Engineer: An arginine on a helix near the N-terminus stands out at this leucine-rich site. It belongs to our target, a Cro/C1-type helix-turn-helix DNA-binding protein from Acetobacteroides, and the binder is a helical miniprotein of 93 residues.

Target: MLRYNIERMILMRGHTDPKSYLKRMGYTRYVISHLLAKPRHLDITYLERFCHELRCTPNELMEWIPSESEPIEDNHPLTKLRRNGLSTPVYSALLSVPAEKLDEAVAYLQQLGEKE

Starting binder: QSLATRIETALKIYEYDIENFPNGTAEEALLILGVILVAISILAKEDPKLARRYLKRARKLWNKAAKKFGASKKQRKEGRRLLRAAARAIRAN

Modelled complex:
Amino acid sequence: MLRYNIERMILMRGHTDPKSYLKRMGYTRYVISHLLAKPRHLDITYLERFCHELRCTPNELMEWIPSESEPIEDNHPLTKLRRNGLSTPVYSALLSVPAEKLDEAVAYLQQLGEKE
Amino acid sequence: QSLATRIETALKIYEYDIENFPNGTAEEALLILGVILVAISILAKEDPKLARRYLKRARKLWNKAAKKFGASKKQRKEGRRLLRAAARAIRAN
């Protein structure tokens, strides 16, 4: 199934409290509850506002969850929206380091582990 | 954003993903843990008390992820090794 995931994008943009972020955008408590519930419908004007404010595309606000009852082929275009639940962009946002330096950081931590 | 804010953000996303994505994998959770622990070890040079608090949260979240995603014996051992390495890095500061 397809759904919107607004909360995760808010977190990825560095806003650690999604409810507070949405309050600052002017949404009511009822609307905030809907927006954070991974809704399957979203007013297109809300979608446009989120893309503008969070500097993202509609595809980045959507995720596809595979269904056993409706399997698709491995090369289906919807697989581009599949989320495994864990995200490489967290690394990029967290460390702001070139990809080639990530191995060096892991190696440093492993080196410390050997001296224990 | 400060390093501490980046670590806080990463821990919140890690927690969110563990709780909200049933088809995550222990392999992915372990990889993310490793990167968060490197950042925590770097933070320890500036703020070892905060680094210890983040390490405690990271350990708790990894234990939850390992259980939920069915981590193998090898993966659980690797997670313990990474957590111990980060703890040593914090004590060194």

Analyst: The structures and every effect on binding come from computer predictions, not measurements. Each step mutates the best binder so far, the incumbent, and is judged against it.

Engineer: What happens with Arg6 to Tyr in helix 1, plus Phe21 to Tyr in the following loop?

Analyst: The pair is predicted to bind worse. In the starting design, Arg6 hydrogen-bonds to target Ser96 and rests against Leu94, while Phe21 lies on target Arg83 and Gly85. The variant cannot be placed reliably, so its contacts offer no explanation, and neither tyrosine can be singled out.

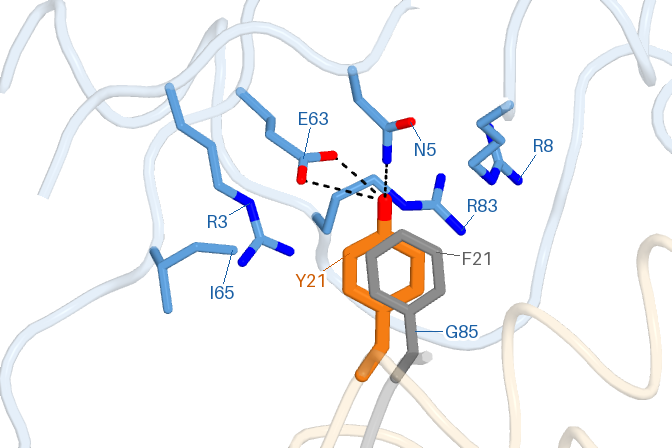
Phe21 to Tyr near target Arg8, Ile65, Arg83 and Gly85, with the old side chain gray, the new one orange and target residues blue. Throughout, dashed lines are the polar contacts of just the one model drawn; the discussion ignores those that don't recur across predictions.

Engineer: And Ile7 to Val in helix 1, with Ala39 to Lys in helix 2?

Analyst: This too is predicted to bind worse, so the start remains the incumbent. Ala39 sits against target Leu94, which Ile7 only grazes. The variant has no dependable pose. A long, charged lysine may be unwelcome beside that leucine, but the valine could also contribute.

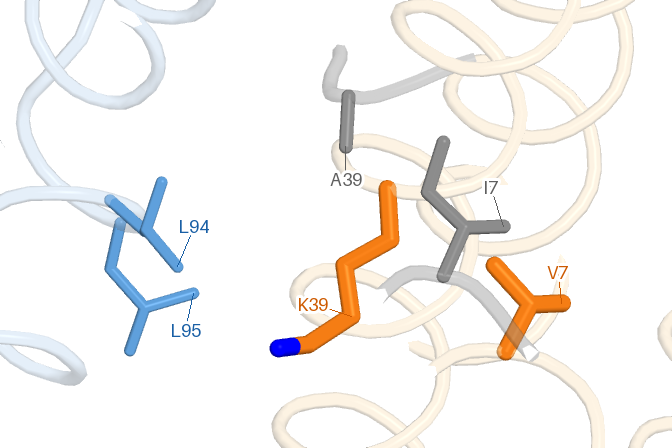
Ala39 to Lys and Ile7 to Val, with target Leu94 and Leu95.

Engineer: What about Glu28 to Gln in helix 2 and Phe69 to Trp in helix 3?

Analyst: Together they are predicted to bind better, and both enter the incumbent. Gln28 keeps the glutamate's contact with target Leu86, and Trp69 reaches that leucine too, whereas Phe69 has no lasting target contact. The pose shifts, moving binder Ile13 from target Val90 to Tyr91. Less charge and more nonpolar surface around Leu86 may help, though the two mutations cannot be separated.

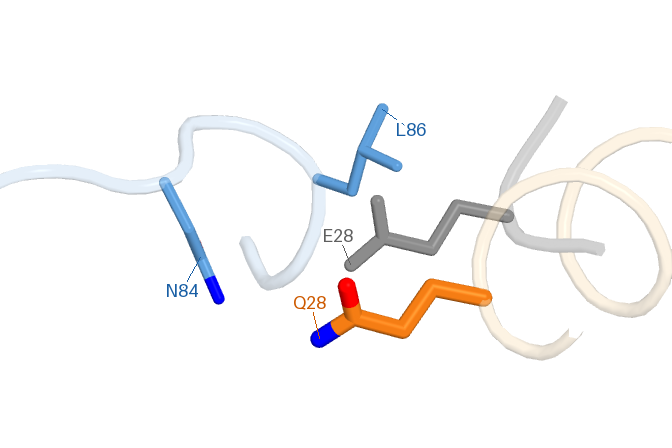
Glu28 to Gln, with target Asn84 and Leu86.

Engineer: How does Tyr16 to Leu, in helix 1, fare?

Analyst: It is predicted to bind far better and is carried forward. Tyrosine hydrogen-bonds to target Asn5 and lies against Glu7 and Arg8. Leucine gives up Asn5 but keeps the others. Meanwhile, binder Ile13 and Asp17 settle against target Arg8, and Asp17 gains a salt bridge to target Arg83. The smaller side chain plausibly lets the helix seat more closely.

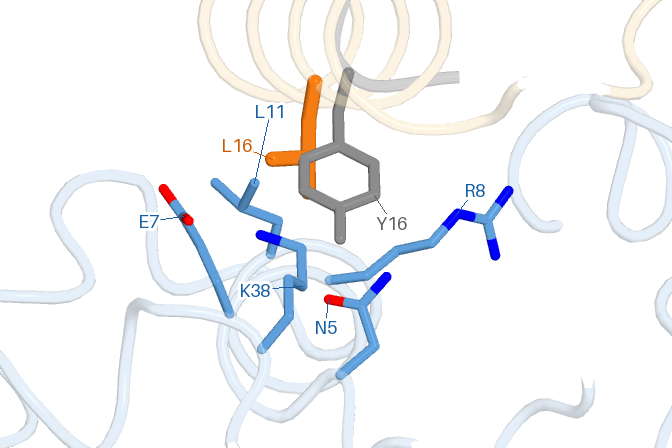
Tyr16 to Leu, with target Asn5, Glu7 and Arg8.

Engineer: Suppose we take Thr9 to Leu in helix 1 and Glu27 to Gln in helix 2?

Analyst: Predicted binding is about the same, and neither is kept. Thr9 touches target Leu11 and hydrogen-bonds to Thr16. Leucine loses that bond but extends its reach to target Gly14 and Leu95, perhaps an even trade. Position 27 goes from no regular contact to brushing target Glu114.

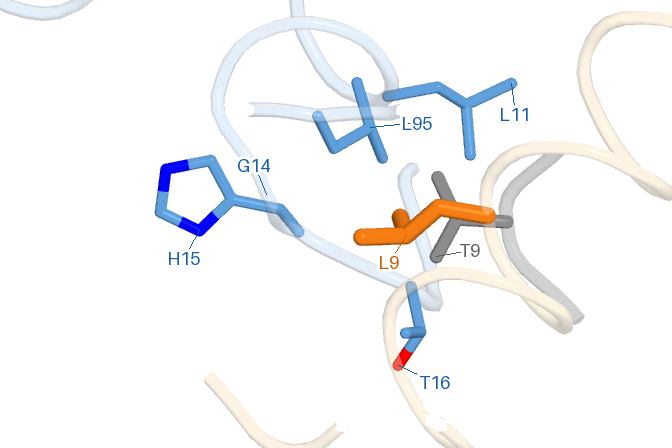
Thr9 to Leu, with target Leu11, Gly14, Thr16 and Leu95.

Engineer: What does Val38 to Thr do in helix 2?

Analyst: It leaves predicted binding essentially unchanged, so valine stays. In the incumbent, Val38 only skims target Ala105, and threonine makes no persistent contact. There seems to be little here for a more polar side chain to disturb.

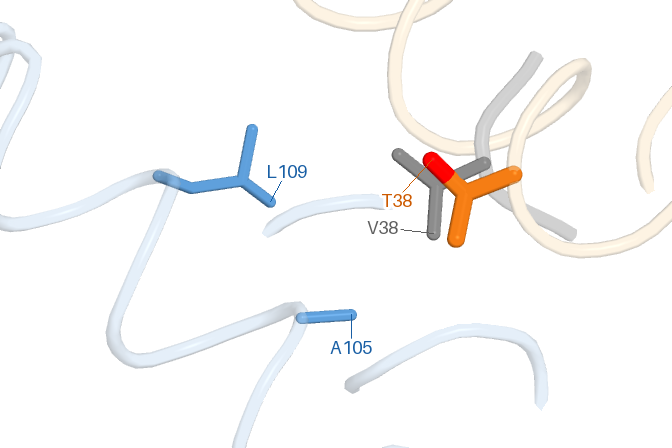
Val38 to Thr, with target Ala105 and Leu109.

Engineer: And Ala10 to Phe, in helix 1?

Analyst: That variant is predicted to bind far worse. Alanine lightly touches target Tyr91 and Leu94, yet the larger phenylalanine finds no stable contact. The binder shifts, losing Thr9's hydrogen bond to target Thr16 and Ile13's contact with target Tyr91. The ring probably has no room in the original arrangement.

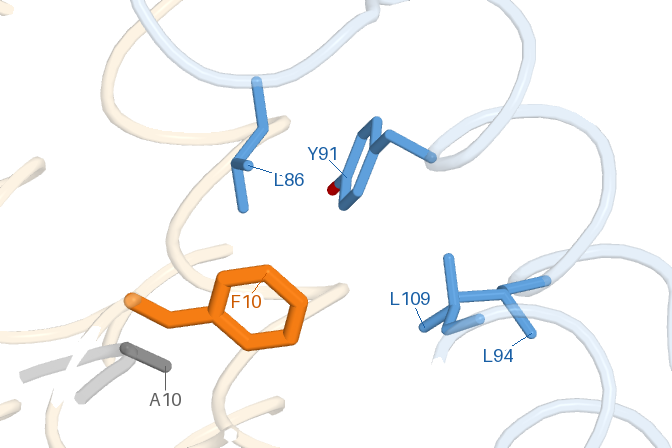
Ala10 to Phe, with target Leu86, Tyr91, Leu94 and Leu109.

Engineer: This step pairs Ala4 to Gly, in helix 1, with Val38 to Thr. What follows?

Analyst: No real change in binding is predicted, and the incumbent stands. Neither alanine nor glycine at position 4 engages the target, and Thr38 again drops only a faint contact with target Ala105. Both positions appear peripheral.

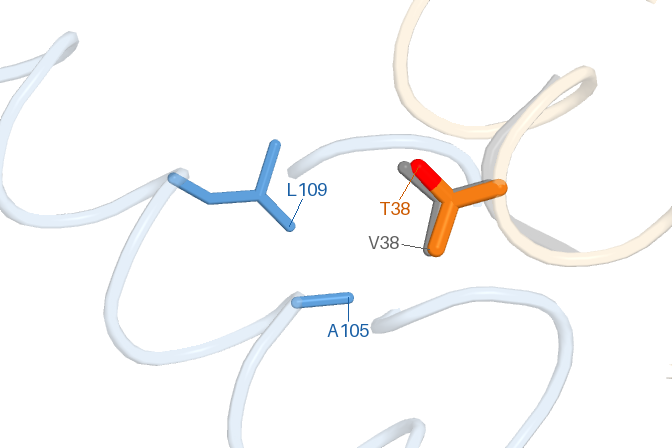
Val38 to Thr, shown alongside target Ala105 and Leu109.

Engineer: What about Asp17 to Lys, in helix 1?

Analyst: Far worse binding is predicted. Asp17 forms salt bridges with target Arg8 and Arg83 and also touches Leu86. With lysine, no trustworthy pose emerges. The likely reason is that a positive charge replaces the negative one between those arginines, turning attraction into repulsion.

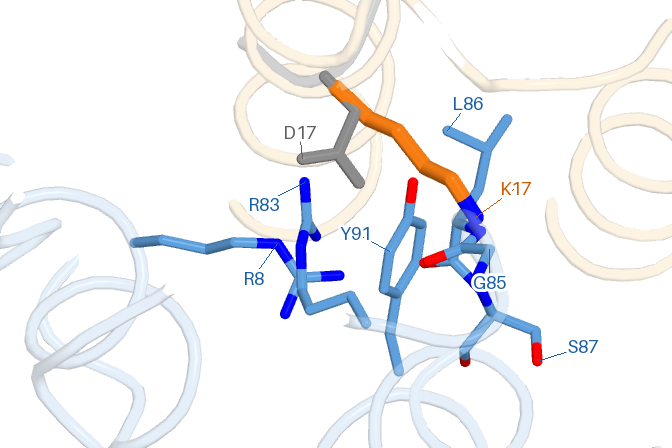
Asp17 to Lys, with the variant laid onto the earlier design's pose, near target Arg8, Arg83 and Leu86.

Engineer: How about Asn20 to Gln in helix 1, with Ile32 to Trp in helix 2?

Analyst: The combination is predicted to bind far worse. Asn20 has a backbone hydrogen bond with target Arg3 and touches Lys38, while glutamine bonds to target Asn5 and Lys38. Ile32 nestles against target Leu86, Ser87 and Tyr91. Tryptophan leaves the latter two, meets Val90 and bonds to the Leu86 backbone. The new hydrogen bonds apparently do not offset a shifted pose, but this step alone cannot assign the blame.

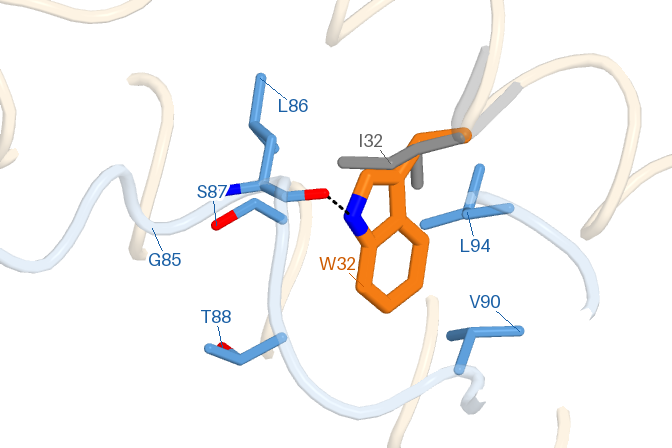
Ile32 to Trp, with the old binder laid onto the new pose, near target Leu86, Ser87 and Val90.

Engineer: And Leu16 to Met in helix 1, with Leu31 to Phe in helix 2?

Analyst: They are predicted to bind worse. Methionine touches target Glu7 and Arg8 just as leucine does. Phe31 firms up a marginal contact with target Leu109 and adds Val90, but binder Tyr14 loses its backbone hydrogen bond with target Tyr91. That loss may matter, and either mutation could be responsible.

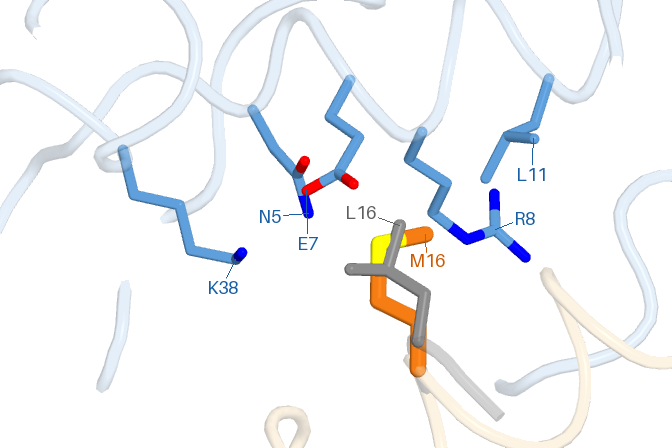
Leu16 to Met, with target Glu7, Arg8 and Leu11.

Engineer: What comes of Ile32 to Leu?

Analyst: The prediction is worse binding. Leucine retains target Leu86, Ser87 and Tyr91 and adds Val90. However, the pose moves, and helix 1 loses its hydrogen bonds with target Thr16 and Tyr91. The two side chains are the same size, which suggests that isoleucine's branching close to the backbone helps set the fit.

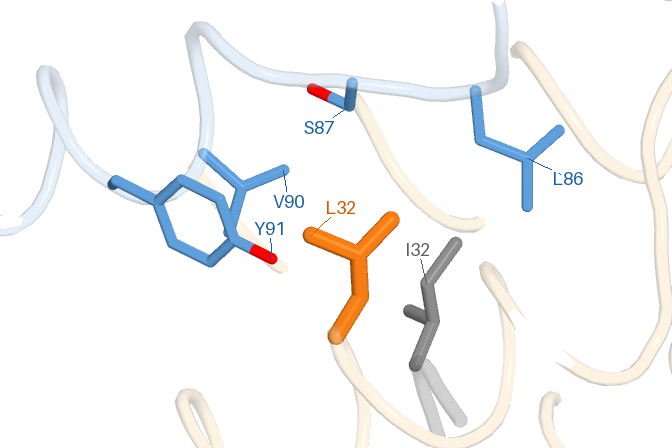
Ile32 to Leu, with target Leu86, Ser87, Val90 and Tyr91.

Engineer: And Ile32 to Trp by itself?

Analyst: Alone, it is predicted to bind far worse. Of isoleucine's target partners, tryptophan keeps only Tyr91. The binder shifts, separating Lys12 from target Thr16 and Ile13 from target Arg8. The ring is probably too bulky, and it could account for the earlier loss without any help from Gln20.

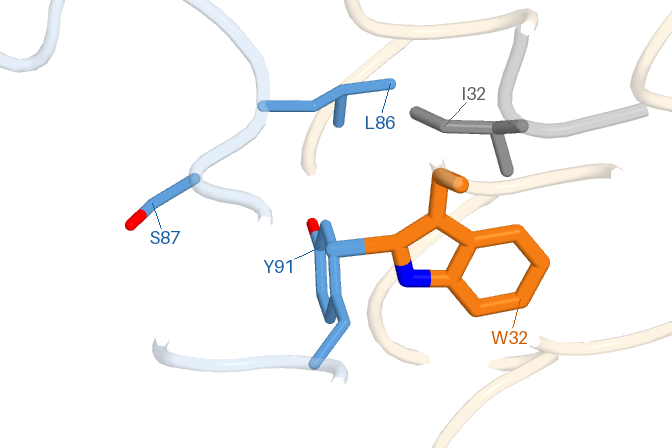
Ile32 to Trp, with target Leu86, Ser87 and Tyr91.

Engineer: How does Asp17 to Tyr compare with the incumbent?

Analyst: It is predicted to bind far worse, with no reliable placement on the target. Neutral tyrosine cannot reproduce the salt bridges to target Arg8 and Arg83. Taken with lysine, this suggests that the spot needs a compact, negative side chain, although charge and size change together in both cases.

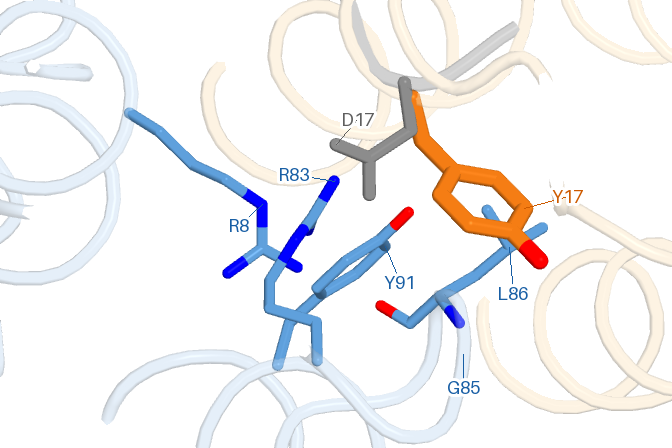
Asp17 to Tyr, with the variant laid onto the earlier design's pose, near target Arg8, Arg83 and Leu86.

Engineer: What about Phe21 to Ser, in the loop after helix 1?

Analyst: Predicted binding is far worse. The phenyl ring spans target Ile65, Arg83, Gly85 and Leu86, whereas serine scarcely reaches Arg83 and Gly85. The pose changes, and helix 1 loses contacts with target Thr16 and Arg8. A small polar group presumably cannot cover that patch.

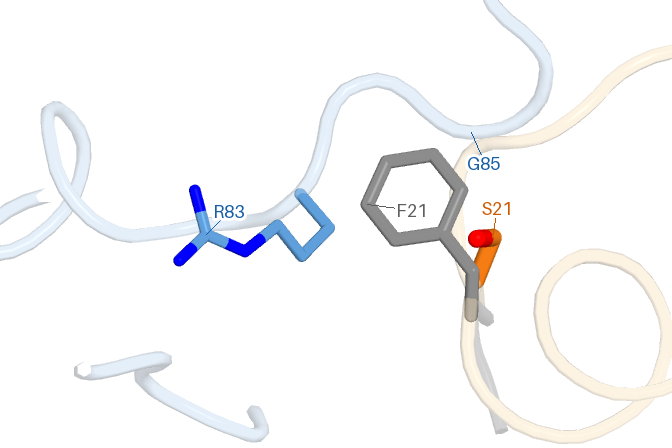
Phe21 to Ser, with the old binder laid onto the new pose, near target Arg83 and Gly85.

Engineer: And Arg6 to His in helix 1, with Gly24 to Ala in the loop?

Analyst: This pair is predicted to bind far worse. Position 6 leaves target Ser96 for Leu94 and Leu95, bonding to the Leu94 backbone, and Ala24 presses on target Leu86, which glycine only grazes. The binder shifts, and Asp17 loses its salt bridge to target Arg83. That may outweigh the local gains, though neither mutation is isolated.

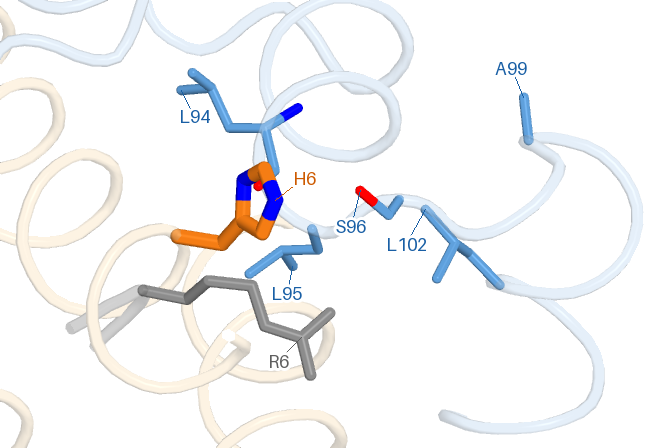
Arg6 to His, with target Leu94, Leu95 and Ser96.

Engineer: Which design comes out best overall?

Analyst: The one carrying Tyr16 to Leu, Glu28 to Gln and Phe69 to Trp. It is predicted to bind far better than the start, with a confidently modelled interface.

Final binder: QSLATRIETALKIYELDIENFPNGTAEQALLILGVILVAISILAKEDPKLARRYLKRARKLWNKAAKKWGASKKQRKEGRRLLRAAARAIRAN

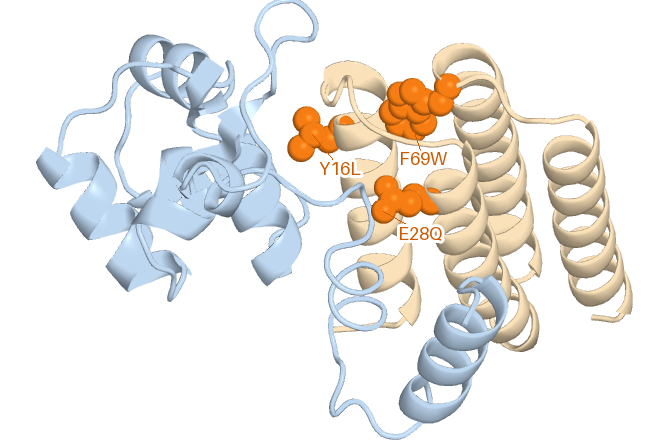
The whole final complex, with the target pale blue, the binder pale orange and side chains that differ from the start as orange spheres.

Engineer: So what does this target want from a binder?

Analyst: The predictions favor an aspartate at binder position 17, bridging target Arg8 and Arg83, amid well-fitted nonpolar side chains. These are Leu16 against target Glu7 and Arg8, Ile13 against target Leu11, Met12 and Tyr91, Phe21 across target Ile65 and the loop at Gly85, and Ile32 against target Leu86 and Tyr91. Binder Gln28 and Trp69 are favored as a pair around target Leu86.

They also favor keeping position 10 small, while positions 4 and 38 tolerate the modest changes tried. They argue against lysine or tyrosine at 17, a small polar residue at 21, extra bulk or different branching at 32, and local contacts gained at the cost of unseating helix 1.